# Reading an antibody interface with ribonuclease VapC

The target is the bacterial ribonuclease VapC: MVLVDTSVWIRFLANRAPFARQLDELLGQGEVCGHDFVMGELLIGDKGGRKQLLADYALMRQAPVVSHREVVEFVRQRRLHGRGIGWIDTHLLASALVSHIKLWTADPRLGEVARDLGIDYE

The starting antibody Fv, with its heavy chain (HC) and light chain (LC) each numbered sequentially: VH: EVQLVQSGAEVKKPGSSVKVSCKASGGTISDSAVSWVRQAPGQGLEWMGVIVPIYDVTNYAQKFQGRVTITADESTSTAYMELSSLRSEDTAVYYCARDEKMQGPIDSWGQGTLVTVSS VL: NFMLTQPHSVSESPGKTVTISCTRSSGSIEKDNVQWYQQRPGSAPTTVIYENNKRPSGVPDRFSGSIDSSSNSASLTISGLKTEDEADYYCQSFDNKGKVLVFGGGTKLTVL

A model of the two together, with the target as the first chain:
């Protein structure tokens, strides 16, 4: 089970190798976990061609959204500030940790943090 | 605490349709998934399909594809299940079931609606 | 889709311990959370275990859930068995490939 960051989804939608094939294989195997914040980013970026993707996304297994207070504590305790990752990235890291799953991202900075936490997919 | 109240028992003839309602009180259905599960006399639980109202997305078990329609009215916090082309094998108790994200656990069950299909 | 297989029935005496198994046909049992529901005659099901081993508020601690990766199964264990525990029990998981809830076939528990 893999939580897939928006950066990978965008590359998938652009049919970019190796993301397009690798994500398609994970989807076919039922190994992809969704997240409300990733769905929100995919929704806000929709220019009219993502209707079917968003419908399929709504039906797959979803990781829990960790509370704001708990994510603030997570960022402080693990010293994640100043590492060039965004707020949504910290939520995805927290959700992956509490779910005992890996996080797949195409962002090198988020990938480094995921690796330091032992939850990187690649 | 969300409670689900279903419409009353129905007796139907073969070939007709039935529409069962499921009204939420003490909460809403717009932020959760609502599944429909049936149970024939003496049998186990059978999942029929789901609606995710916030996205207006449905998914149906292959067995019921083409015969079942699940809808929601967010203004009344009510989900509906309509089953068409009824047969005697469709005699069952029909439950609505609420969960946060489709994956379980189901956090609320309706009381069940007996649908009897007979001549 | 994977299937969840349960024994058709189990029985045990009051005060004893019973275990109900739930075996997953394909993919790992660890992959998707397992829920357990109790259904008394004439009633809707109620949750007794969620997320493999957690109890909802109000469910006695004599109900427990576990996962065994070697047999690819989940188990519901009821200790200190009482006559009111006589019910049908269903395990449930989610098939993320087919996007469906999967129920086990159910187990009738008789308390003699």
């Amino acid at each position: 089970m893999v939580l897939v960051d928006t950066s990978v989804w965008i590359r998938f939608l652009a049919n970019r190798a190796p993301f397009a094939r690798q994500l398609d294989e994970l989807l076919g195997q039922g190994e992809v976990c969704g997240h409300d914040f990733v769905m929100g980013e995919l929704l806000i970026g929709d220019k009219g061609g993502r209707k079917q993707l968003l419908a399929d996304y709504a039906l797959m297994r979803q990781a829990p959204v960790v509370s704001h207070r708990e994510v603030v504590e997570f960022v402080r305790q693990r010293r994640l500030h100043g590492r060039g990752i965004g707020w949504i990235d910290t939520h995805l890291l927290a959700s992956a940790l509490v779910s005992h799953i890996k996080l797949w991202t195409a962002d090198p900075r988020l990938g480094e943090v995921a690796r330091d936490l032992g939850i990187d997919y690649e | 605490e969300v409670q689900l109240v279903q419409s009353g028992a129905e007796v139907k003839k073969p070939g007709s349709s039935v529409k069962v309602s499921c009204k939420a009180s003490g909460g809403t259905i717009s932020d959760s998934a609502v599944s429909w599960v049936r149970q024939a006399p003496g049998q186990g639980l059978e999942w029929m399909g789901v609606i995710v109202p916030i996205y207006d997305v449905t998914n149906y078990a292959q067995k019921f594809q083409g015969r079942v329609t699940i809808t929601a009215d967010e203004s009344t916090s009510t989900a509906y299940m309509e089953l068409s082309s009824l047969r005697s094998e469709d005699t069952a108790v029909y439950y609505c079931a609420r969960d946060e994200k489709m994956q379980g656990p189901i956090d609320s069950w309706g009381q069940g609606t007996l649908v009897t299909v007979s001549s | 889709n994977f299937m969840l297989t349960q024994p058709h029935s189990v029985s045990e005496s009051p005060g004893k311990t019973v275990t109900i198994s739930c075996t997953r046909s394909s993919g790992s049992i660890e992959k998707d959370n397992v829920q357990w529901y109790q259904q008394r005659p004439g009633s809707a099901p109620t949750t007794v275990i969620y997320e493999n081993n957690k109890r909802p508020s109000g469910v006695p601690d004599r109900f427990s859930g576990s996962i065994d990766s070697s047999s690819n199964s989940a188990s519901l264990t009821i200790s200190g068995l009482k006559t009111e525990d006589e019910a049908d029990y269903y395990c449930q998981s989610f098939d993320n490939k087919g996007k469906v809830l999967v129920f086990g076939g159910g187990t009738k528990l008789t308390v003699l």

All structures here are computed, and their consequences for binding are predictions that no experiment has tested.

## Around target Gly28 and Arg61

For binding to the target, LC Asp32Ser/Lys97His is predicted to be detrimental. LC Lys97 only grazes target Gly28, Gln29 and Gly30, whereas histidine settles against Gly28 and hydrogen-bonds to its backbone. However, LC Ser32 loses a faint contact with target Met1, and neighboring LC Lys31 loses its hydrogen bond to the target Gln29 backbone. These losses may outweigh the new bond, and the starting sequence remains the working design.

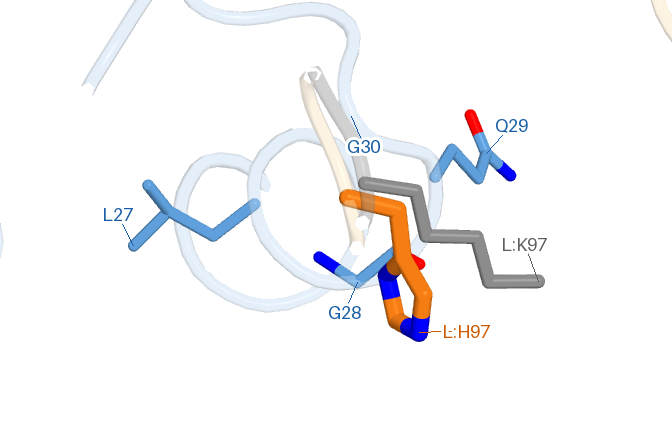
LC Lys97His beside target Gly28, Gln29 and Gly30, with the old side chain gray, the new one orange and the target residues blue. Dashes in these pictures mark polar contacts in a single prediction; the discussion ignores those that don't recur across predictions.

Following HC Asp31Asn/LC Asn33Tyr, the binder is expected to hold the target about as tightly as the working design. HC position 31 has no lasting target contact in either form, and LC Tyr33, like the asparagine, merely brushes target Arg61. Neither swap is kept.

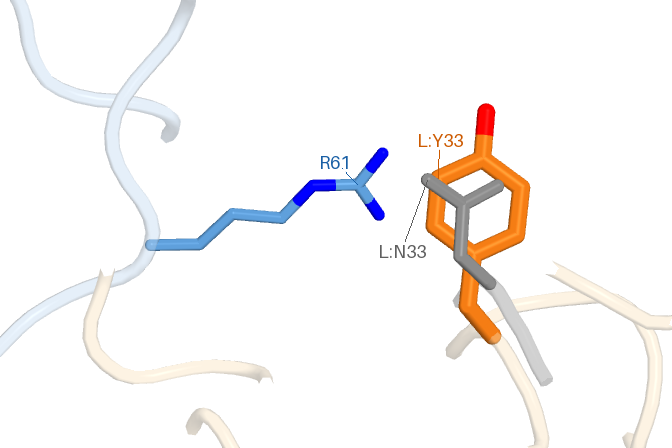
LC Asn33Tyr beside target Arg61.

## Heavy-chain loops at the target helices

With HC Tyr55Asn/LC Asn33Tyr, predicted binding moves upward. In CDR-H2, the smaller HC Asn55 keeps its contact with target Ala58 but gives up Met39. LC Tyr33 now lies against target Arg61, where a ring can support the flat guanidinium group, while LC Asn96 stops packing there. In CDR-H3, HC Met102 gains packing and a backbone-to-backbone hydrogen bond with target Gln62, and HC Gln103 reaches target Pro64.

Since LC Asn33Tyr made little difference in its earlier pairing, the smaller HC residue may let the other loops settle. This becomes the working design.

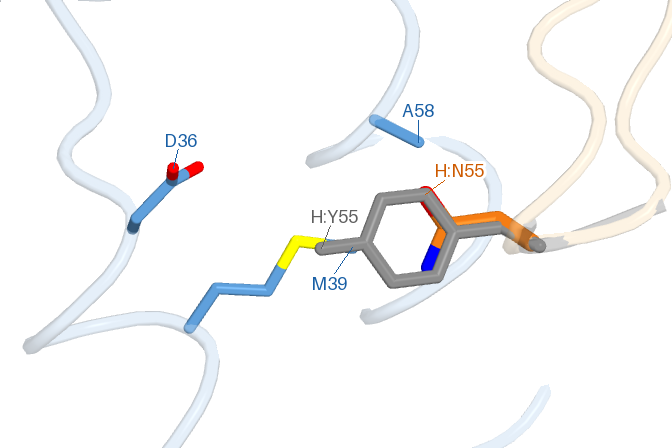
HC Tyr55Asn near target Asp36, Met39 and Ala58.

HC Asn59Leu/Met102Val is strongly detrimental to modeled binding. Both positions still touch target Leu59, but the pose shifts, and the short, branched HC Val102 loses both the packing and the backbone bond with target Gln62. HC Gln103 leaves target Pro64, and LC Asn96 loses its bond to target Gly30. A new salt bridge from HC Lys101 to target Asp36 apparently cannot compensate, and both swaps are dropped.

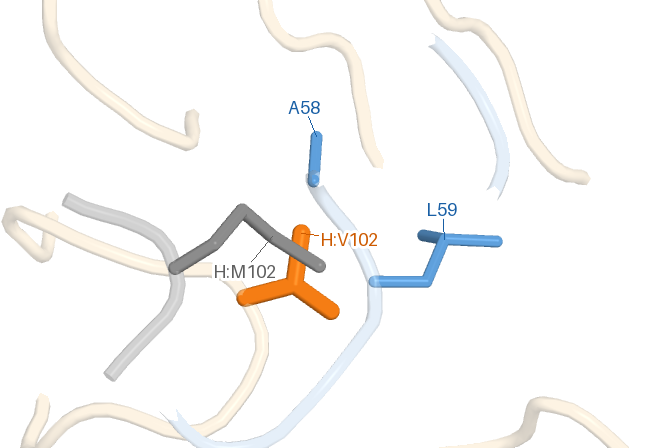
HC Met102Val near target Ala58 and Leu59, with the old binder laid onto the new pose.

## Light-chain loops and the target backbone

Following LC Lys31Gly/Asp32Glu, the binder is predicted to bind much less tightly. Glycine removes the LC Lys31 salt bridge to target Glu31 and its hydrogen bond to target Gln29. Target Arg61 gains a bond to the LC Gly31 backbone and a salt bridge with LC Glu32, but HC Met102 and Gln103 release target Gln62 and Pro64. One salt bridge need not replace another, particularly when other loops are disturbed. The working design stays.

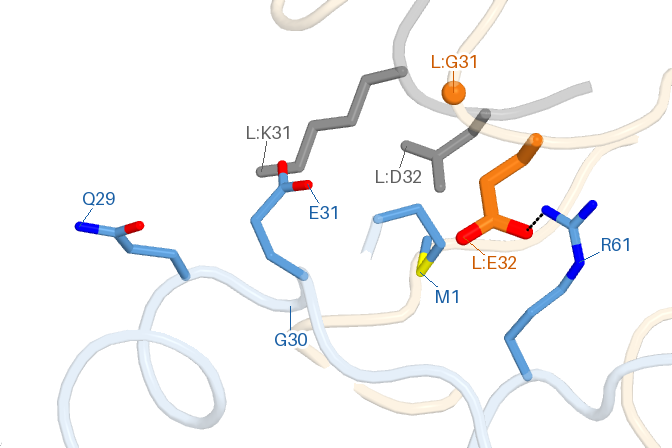
LC Lys31Gly/Asp32Glu near target Gln29, Glu31 and Arg61.

With HC Lys101Asn/LC Asn96Val, the predicted direction is sharply downward. HC Lys101 only skims target Asp36 and Gln62, but LC Asn96 hydrogen-bonds to the backbone of target Gly30, Val32 and Arg61. A valine side chain cannot make these bonds, which is a plausible cause, although the new design has no reliable pose to inspect. It is set aside.

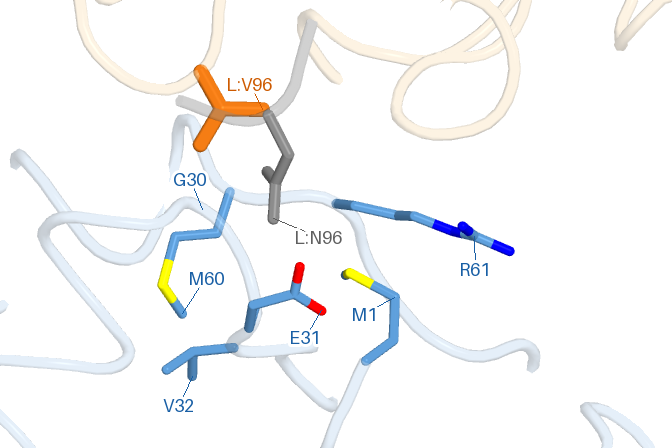
LC Asn96Val near target Gly30, Val32 and Arg61.

For target binding, LC Asn96Tyr/Lys97Tyr is computed to be highly detrimental. Again the binder cannot be placed with confidence. Tyrosine can hydrogen-bond, but it is probably too bulky to stand in for the compact amide of LC Asn96. Both designs that replace this residue fare badly, which implicates it, though each includes another swap. Neither tyrosine is kept.

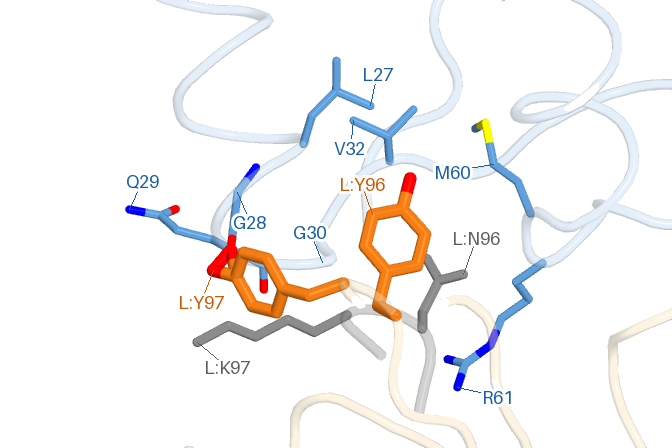
LC Asn96Tyr/Lys97Tyr near target Gly28, Gly30, Val32 and Arg61.

## The CDR3 loops along target Met60 to Pro64

Following HC Lys101Tyr/LC Phe94Trp, weaker binding is expected. LC Phe94 rests on target Met60 and Arg61, while the larger tryptophan only grazes target Leu59 and Arg61, suggesting a poorer fit. HC Tyr101 stays as peripheral as the lysine, and LC Lys97 gains contact with target Gln29. The pair is discarded.

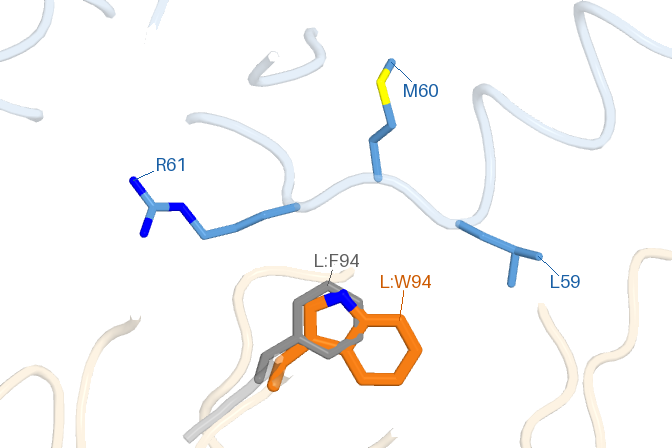
LC Phe94Trp beside target Leu59, Met60 and Arg61.

HC Lys101Ser/Gln103Val sends predicted binding steeply downward. HC Ser101 no longer reaches target Asp36, and HC Val103 meets target Arg61 instead of Pro64. Between them, HC Met102 loses its packing and backbone bond with target Gln62. Swaps on both sides of a residue may thus displace its backbone, and the working design is unchanged.

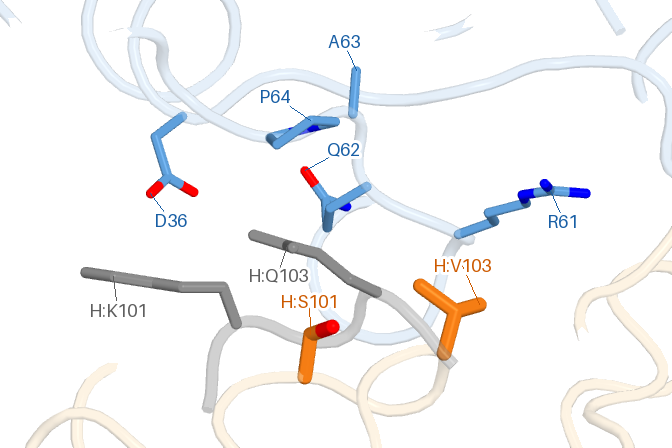
HC Lys101Ser/Gln103Val near target Asp36, Arg61, Gln62 and Pro64.

For binding to the target, HC Met102Arg/Pro105Ser is predicted to be beneficial. HC Arg102 trades methionine's contact with target Leu59 for a salt bridge with target Asp36, while preserving the packing and backbone bond at Gln62. Arginine seems to suit this spot because it carries a positive charge on a long, flexible stem. HC position 105 makes no steady contact before or after, though removing proline could help by loosening the loop. Both swaps enter the working design.

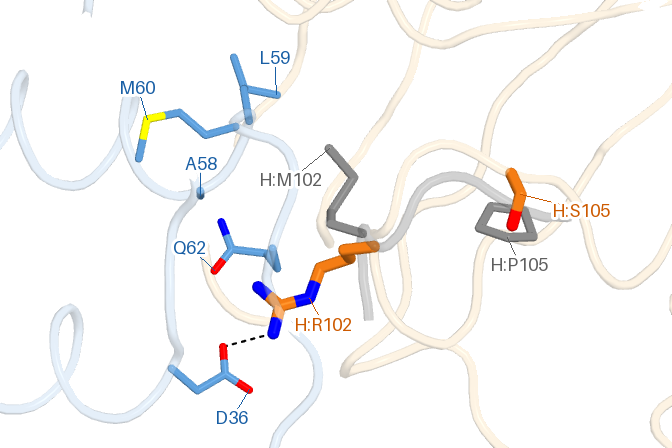
HC Met102Arg/Pro105Ser with target Asp36, Leu59 and Gln62.

## The target Met39 patch and the light-chain rim

Following HC Val52Trp/LC Asp32Val, the binder is expected to bind far less tightly. HC Val52 lightly touches target Ala58 and Leu59. Tryptophan presses against target Met39 and Ala58, apparently crowding out HC Asn55, which loses its Ala58 contact. LC Val32 has no steady target contact, and LC Lys31 loses its bond to target Gln29, as it did beside LC Ser32. Either swap could be responsible, and neither is retained.

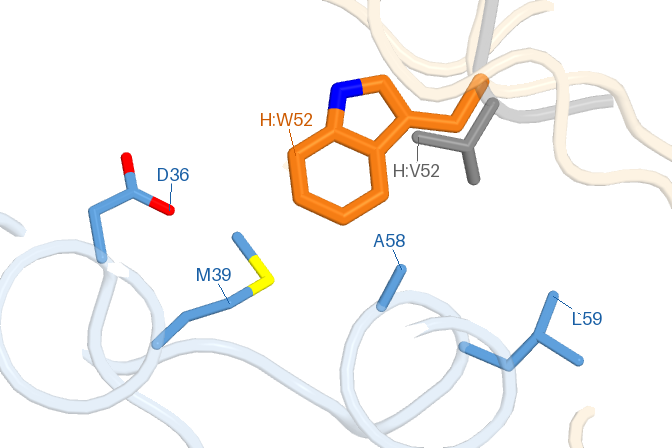
HC Val52Trp near target Met39, Ala58 and Leu59.

With HC Asn55Leu/LC Lys99Leu, predicted binding shows no clear movement. HC Leu55 contacts target Met39 instead of Ala58. LC Leu99 keeps the lysine's contacts with target Leu59 and Met60 and adds Asp56, suggesting that hydrocarbon packing matters more here than charge. Although LC Phe94 and Lys97 also gain packing, the working design stays.

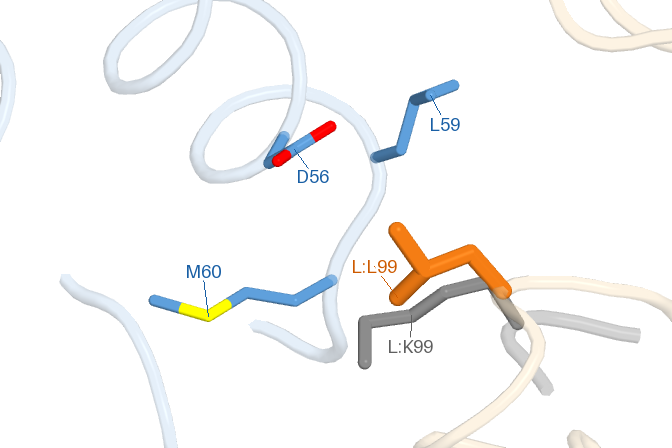
LC Lys99Leu beside target Asp56, Leu59 and Met60.

HC Asn55Tyr/LC Lys97Gln is beneficial for modeled binding. The restored HC Tyr55 covers target Met39 and Ala58 and now also hydrogen-bonds to target Asp36. LC Gln97 replaces glancing contacts with a bond to the target Gly28 backbone and packing against Gln29, while LC Phe94 gains contact with target Met60.

Removing this tyrosine was part of an earlier gain, so its value may depend on its surroundings, which now include HC Arg102 at the same target aspartate. This becomes the working design.

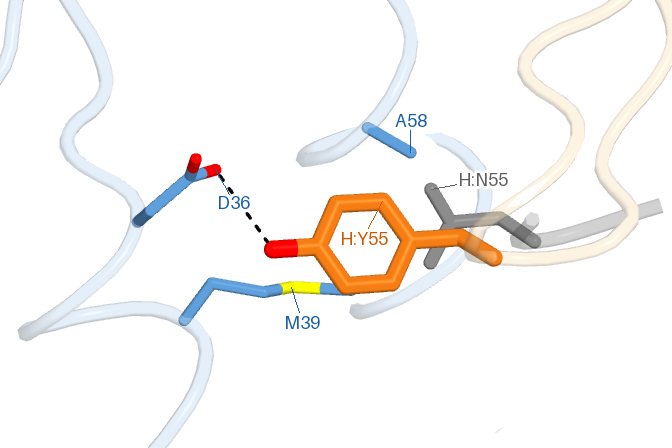
HC Asn55Tyr near target Asp36, Met39 and Ala58.

Following HC Val34Ile/LC Gln97Lys, binding is predicted to be about as tight as in the working design. HC position 34 stays off the target. LC Lys97 loses the bond to target Gly28 but still lies against Gly28 and Gln29. That bond therefore seems dispensable, pointing to HC Tyr55 as the likelier source of the preceding gain. Neither swap is adopted.

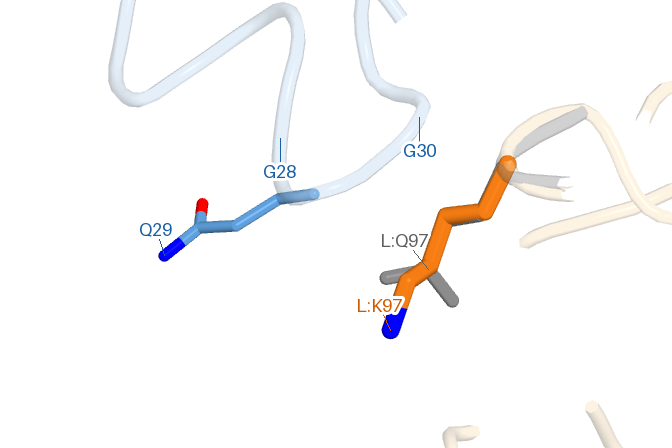
LC Gln97Lys beside target Gly28, Gln29 and Gly30.

## The whole interface

The best design carries HC Met102Arg/Pro105Ser and LC Asn33Tyr/Lys97Gln. Its interface is modeled with confidence, and it is predicted to bind far better than the start.

Its sequence is: VH: EVQLVQSGAEVKKPGSSVKVSCKASGGTISDSAVSWVRQAPGQGLEWMGVIVPIYDVTNYAQKFQGRVTITADESTSTAYMELSSLRSEDTAVYYCARDEKRQGSIDSWGQGTLVTVSS VL: NFMLTQPHSVSESPGKTVTISCTRSSGSIEKDYVQWYQQRPGSAPTTVIYENNKRPSGVPDRFSGSIDSSSNSASLTISGLKTEDEADYYCQSFDNQGKVLVFGGGTKLTVL

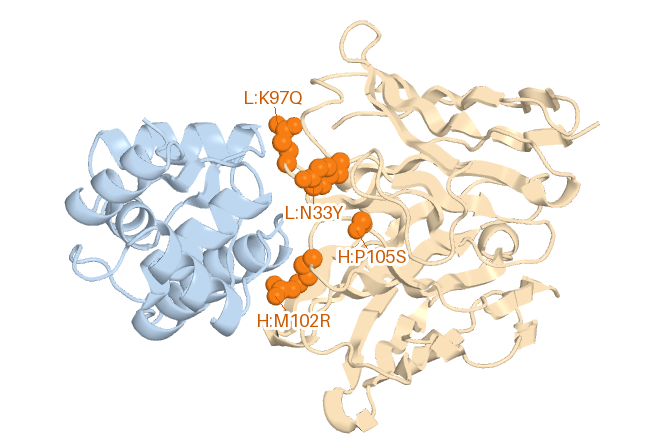
The final complex, with the target pale blue, the binder pale orange and side chains that differ from the start as orange spheres.

On the heavy chain, the predictions favor a long, positive side chain at HC 102 that reaches target Asp36 while its backbone pairs with target Gln62. Alongside it, they favor HC Tyr55, which offers a ring to target Met39 and Ala58 and a hydrogen bond to Asp36. HC Gln103 meets target Pro64, and HC Val57 and Asn59 cover target Leu59.

On the light chain, they favor a compact amide at LC 96 for the target backbone, a lysine at LC 31 for target Glu31, and the rings of LC Tyr33 and Phe94 around target Arg61. LC 97 appears to accept glutamine or lysine, and LC 99 lysine or leucine.

Because the swaps come in pairs, individual warnings are inferences. The predictions disfavor replacing LC Asn96, Lys31 or Asp32, placing tryptophan at HC 52 or LC 94, and placing valine at HC 102 or 103. Every design that replaces HC Lys101 also fares worse, despite its faint contacts. Above all, they favor adding contacts while preserving the backbone bonds made by LC Lys31, LC Asn96 and HC 102.